# Side-chain recognition between an antibody Fv and a DUF982 protein

The starting design was an antibody Fv that rested, through its light chain, against a helical surface of a DUF982 domain-containing protein from Hyphomicrobiales.

Target sequence: MSERTFEIPVFVRAAEGLIQEIACLEDACDFLDEWPKHRRGVIYETAKRACHRAFDGLMTLKAARDAFAGFARSARILEDVSTAVPWVAGKAGETGGVAA

Starting design: VH: EVQLVQSGAEVKKPGSSVKVSCKASGGSFSRYLYSWVRQAPGQGLEWMGVINPIKGITNYAQKFQGRVTITADESTSTAYMELSSLRSEDTAVYYCARADVNSGVLESWGQGTLVTVSS VL: NFMLTQPHSVSESPGKTVTISCTRSSGEIRLRRYQWYQQRPGSAPTTVIYENNKRPSGVPDRFSGSIDSSSNSASLTISGLKTEDEADYYCQSFHRSRLLFVFGGGTKLTVL

With each chain numbered sequentially, light R24, R30, R32, R33, R96 and R98 faced an acidic patch comprising target E26, D27, D30, D33, E34 and D56. Light E28 paired with target K48, while light L31 lay against target C29, H52 and F55. Every structure and outcome described here was computed, not measured.

Each mutant was built from and compared with the incumbent, the best design up to that point.

## Heavy T58L

Heavy T58L had a neutral predicted effect and was not kept. Threonine at this CDR-H2 position had no stable partner, and leucine only grazed target A89, G90 and A92, probably burying too little surface to matter.

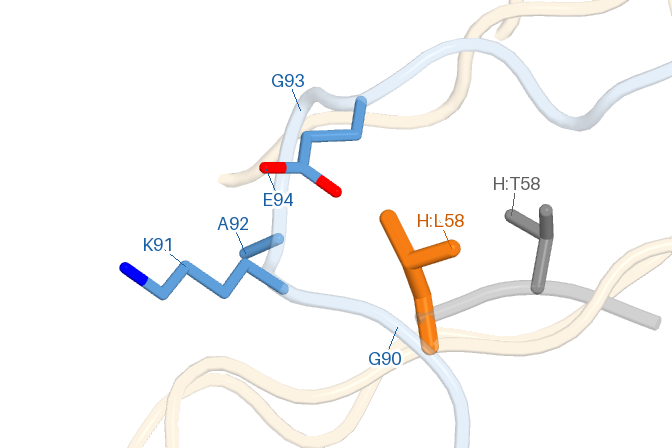
Heavy T58L, with the old side chain gray, the new one orange, and target G90 through E94 blue. Dashes in these pictures mark polar contacts in a single prediction; only those that persist from model to model count as bonds in the text.

## Light G27H

Light G27H left the modelled interface about as good as before, so glycine stayed. Histidine turned a glancing CDR-L1 contact with target D33 into closer packing, but light R32 lost its hydrogen bond to the target C29 backbone, possibly offsetting the gain.

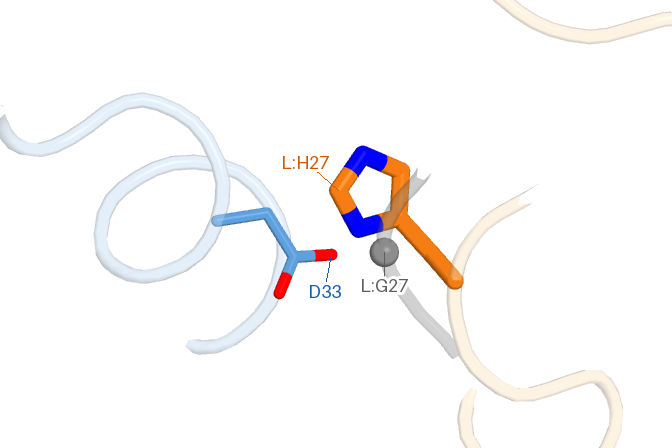
Light G27H beside target D33.

## Light R32K

With light R32K, the modelled interface improved, and this mutant became the incumbent. Lysine preserved the salt bridges to target D30 and D33, trading arginine's contacts with C29 for packing against D30. In the adjusted pose, the light E28 backbone gained a hydrogen bond to target D33. A smaller cationic group may have let CDR-L1 settle more comfortably.

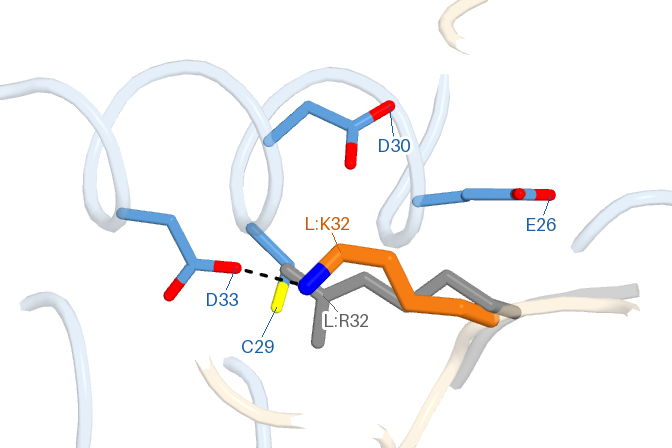
Light R32K among target E26, C29, D30 and D33.

## Heavy T58L + light H95Q

Heavy T58L + light H95Q was expected to help, and both edits were carried forward. Where threonine had brushed target E94, leucine skimmed W87 and A89 through G93. In CDR-L3, glutamine stayed against target D30 but lacked histidine's hydrogen bond to E34 in this model; the light N1 backbone bonded to E34 instead. Heavy T58L had been neutral in an earlier background and light H95Q was never tested alone, so the credit could not be assigned.

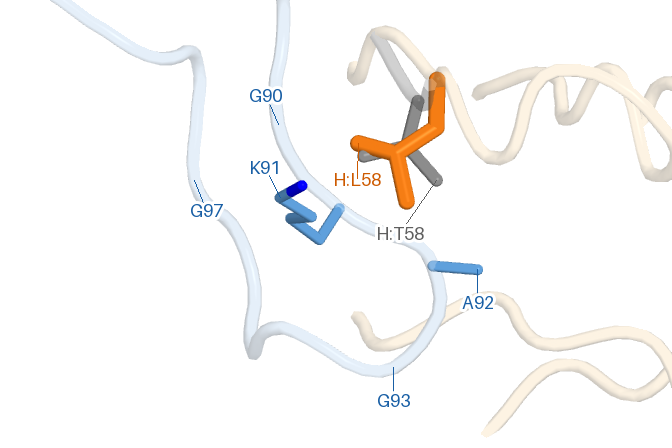
Heavy T58L near target G90 through G93 and G97, with the old binder superimposed on the new pose.

## Light S97A

The predicted effect of light S97A was positive, making it the new incumbent. Like serine, alanine made only faint contact with target Q20, E21, I22 and D27, and it also brushed G96. These contacts hardly explained the gain, though removing a hydroxyl that lacked a partner may have lowered the cost of shedding water.

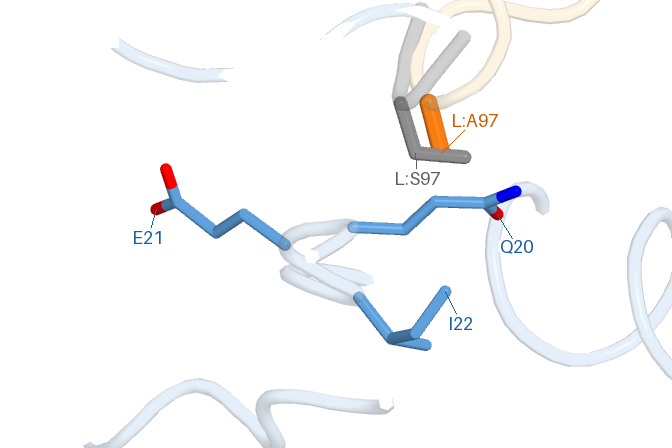
Light S97A next to target Q20, E21 and I22.

## Light G27R

Light G27R made the modelled interface deteriorate sharply and was rejected. Arginine, like glycine, merely grazed target D33, while light E28 lost its backbone bond to that residue and light L31 and K32 lost packing against target H52 and C29, respectively. Since histidine had been tolerated earlier, arginine's length or charge in an already cationic loop seemed a likelier cause than the loss of glycine.

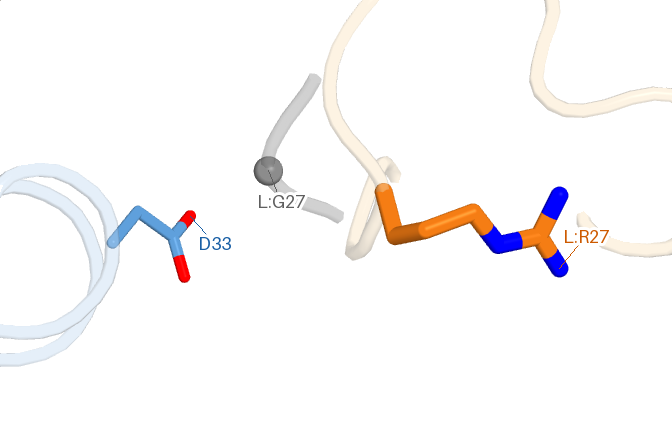
Light G27R alongside target D33.

## Light R98Y

Light R98Y was expected to hurt greatly, and the incumbent stood. The salt bridge to target E34 gave way to tyrosine packing against Q20, D30, F31 and E34. Neighbouring CDR-L3 residues gained backbone hydrogen bonds, but CDR-L1 lost contacts through light E28 and K32. Broader contact apparently could not replace charge pairing on this acidic surface.

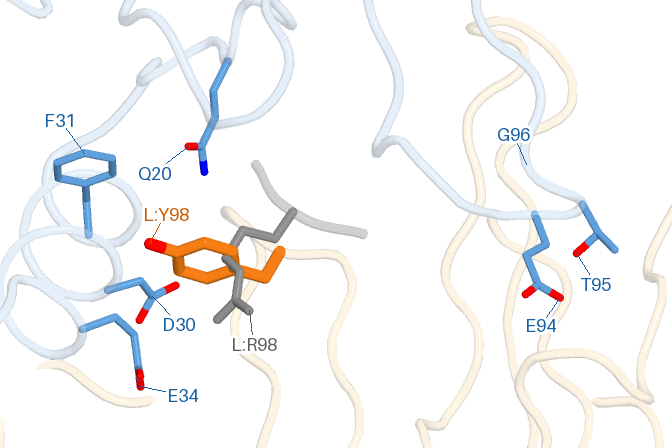
Light R98Y with target Q20, D30, F31, E34 and E94 through G96.

## Heavy I57L

Heavy I57L made no appreciable predicted difference and was set aside. Isoleucine had rested on target A89, G97 and V98, whereas leucine met W87 and V88, and heavy K55 lost its salt bridge to target E21. This glycine-rich end of the target may accommodate several comparable arrangements.

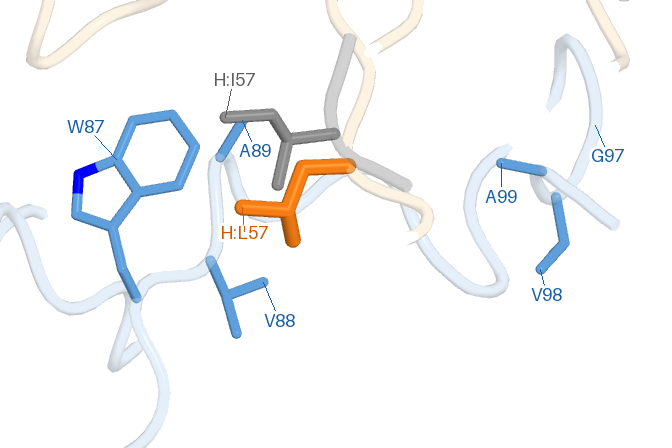
Heavy I57L amid target W87 through A89 and G97 through A99.

## Light E28D

The modelled interface deteriorated with light E28D, so glutamate was retained. It had formed a salt bridge to target K48, a hydrogen bond to H52 and a backbone bond to D33; aspartate simply leaned on H52. Light K32 and R33 also lost contacts. The charge was unchanged, suggesting that glutamate's extra methylene supplied necessary reach.

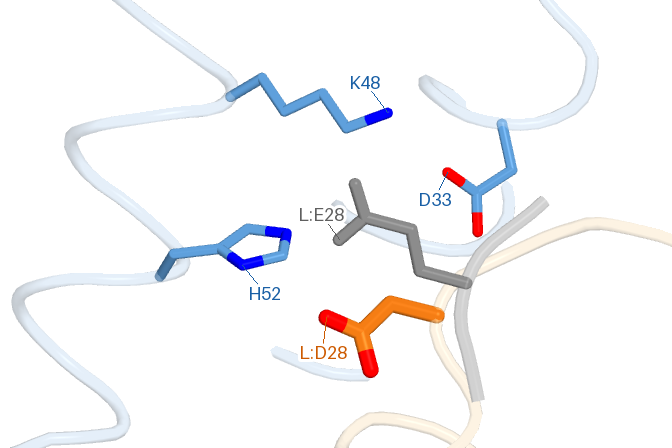
Light E28D with target D33, K48 and H52.

## Light R96S

Light R96S had a strongly negative predicted effect and was discarded. Arginine had paired with target D27, an ionic interaction that short, neutral serine cannot reproduce. The mutant could not be placed reliably on the target, so its contacts were unknown, but the result suggested an anchoring role for that salt bridge.

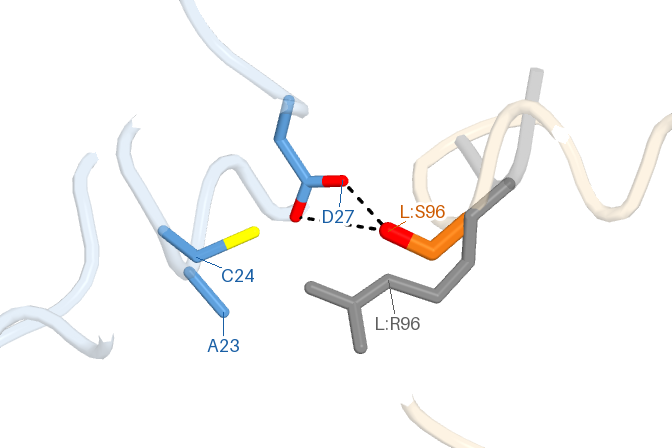
Light R96S near target A23, C24 and D27.

## Heavy I57H

Heavy I57H was expected neither to help nor to hurt, and isoleucine remained. Histidine gave up the packing against target A89, G97 and V98 without finding a lasting partner. Salt bridges from heavy K55 to target E21 and from light K32 to target D30 also disappeared. As with leucine, the outcome implied that isoleucine's particular contacts contributed little.

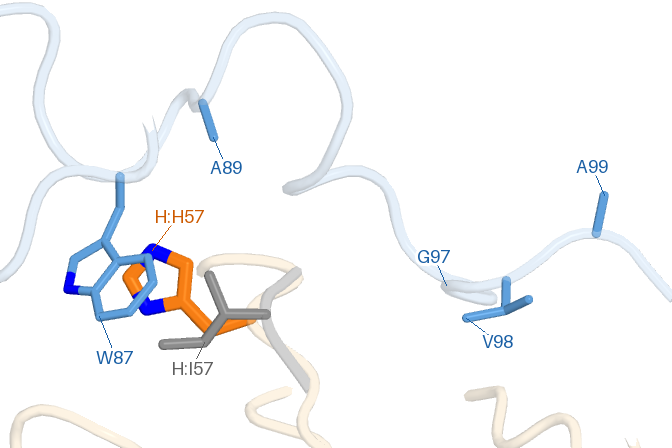
Heavy I57H with target W87, A89 and G97 through A99.

## Light E51S

For light E51S the predicted effect was negative, and the edit was dropped. Neither residue at this CDR-L2 position consistently touched the target. Yet the Fv moved, losing interactions that included the light R33 backbone bond to target E26 and the light R98 salt bridge to target E34. Glutamate may have acted indirectly, perhaps by positioning the binder's cationic loops.

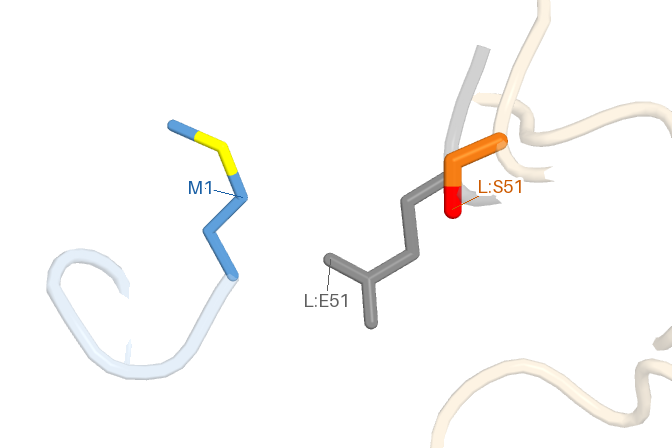
Light E51S and target M1.

## Light R33F + light A97V

Under light R33F + light A97V, the modelled interface deteriorated severely, and neither edit was kept. Phenylalanine still lay against target E26 but lost the salt bridge and backbone hydrogen bond. Valine pressed against target Q20 and D27, which alanine had only brushed, and light K32 lost its salt bridge to target D30. Lost charge, crowding by valine or both could have been responsible.

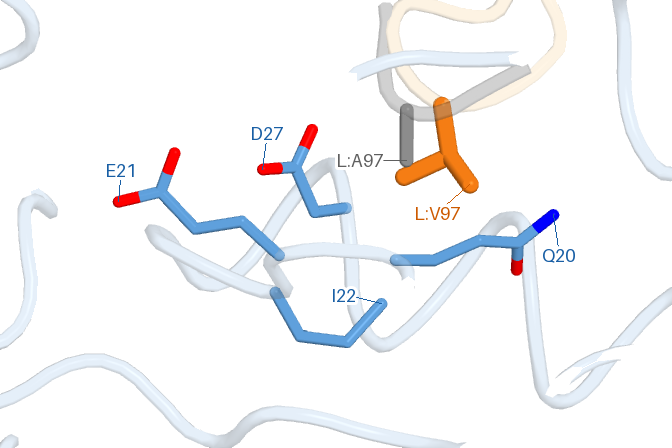
Light A97V beside target Q20, E21, I22 and D27.

## Heavy N59T

The predicted effect of heavy N59T was negligible, leaving the incumbent in place. Asparagine had lain against target E94 and bonded to its backbone, whereas threonine found no regular partner. The heavy K55 bridge to target E21 vanished again, further suggesting that these CDR-H2 contacts were dispensable.

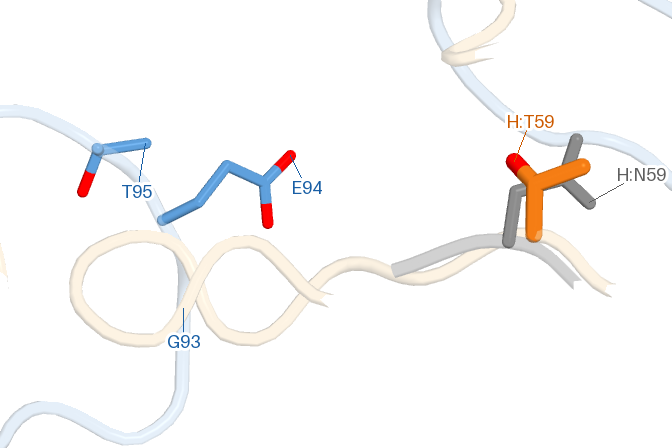
Heavy N59T near target G93, E94 and T95.

## Heavy L58I

Heavy L58I neither improved nor worsened the modelled interface and was not adopted. Leucine had skimmed target K91 and A92, while its β-branched isomer made no persistent contact. Side-chain shape seemed to matter little at so peripheral a position.

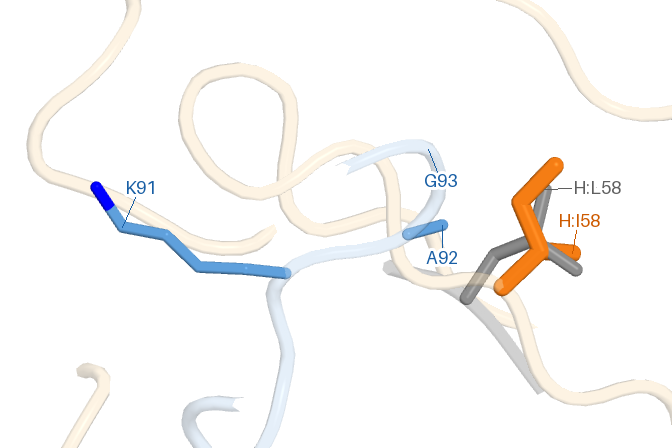
Heavy L58I next to target K91, A92 and G93.

## Light Q95N

Light Q95N was expected to hurt, so glutamine stayed. In the incumbent's model, glutamine rested on target D30 and hydrogen-bonded to E34, and asparagine did likewise. However, the backbone bonds from light N1 to target E34 and light R33 to target E26 were lost, along with light K32 packing against target C29. The shorter amide may have kept its partners only by displacing the Fv.

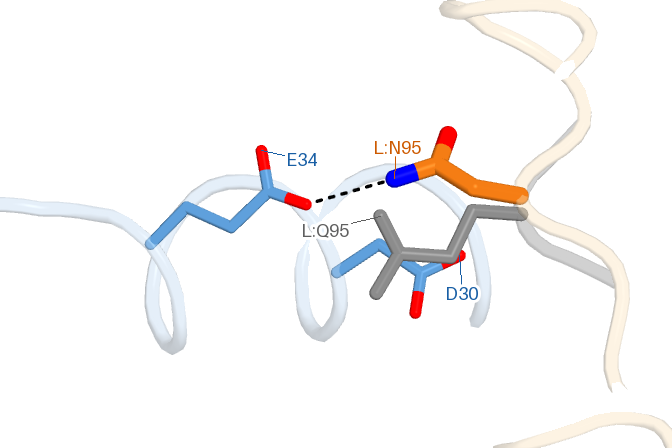
Light Q95N with target D30 and E34.

## Heavy T58L + light R32K + light H95Q + light S97A

The best design overall carried these four edits. Its interface was modelled with confidence and was predicted to be far better than the starting one.

Final design: VH: EVQLVQSGAEVKKPGSSVKVSCKASGGSFSRYLYSWVRQAPGQGLEWMGVINPIKGILNYAQKFQGRVTITADESTSTAYMELSSLRSEDTAVYYCARADVNSGVLESWGQGTLVTVSS VL: NFMLTQPHSVSESPGKTVTISCTRSSGEIRLKRYQWYQQRPGSAPTTVIYENNKRPSGVPDRFSGSIDSSSNSASLTISGLKTEDEADYYCQSFQRARLLFVFGGGTKLTVL

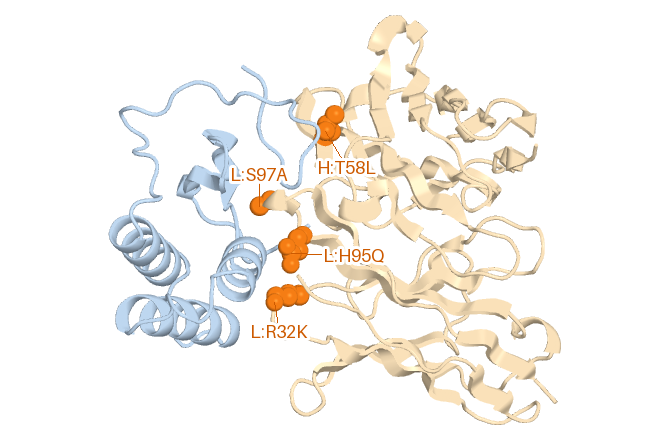
The final complex, with the target pale blue, the binder pale orange, and side chains that differ from the start as orange spheres.

## What the target wants from a binder

The predictions favored a cationic light-chain surface matched to the target's acidic helix: arginines at light 96 and 98 for target D27 and E34, and lysine at light 32 for target D30 and D33. Light R33 opposite target E26 probably belonged to this set, although it was never changed alone. Light R30 and L31 covered target H52 and F55 but went untested.

Side-chain length also counted. The models preferred glutamate to aspartate at light 28, reaching target K48 and H52, and glutamine to asparagine at light 95. They also favored small, nonpolar alanine at light 97 and retention of light E51, despite its lack of a direct partner. Heavy 57 through 59 tolerated every substitution tried.

The changes to avoid, according to the predictions, were neutralizing the CDR-L3 arginines, shortening the polar side chains at light 28 and 95, and adding arginine at light 27, where it found no salt bridge.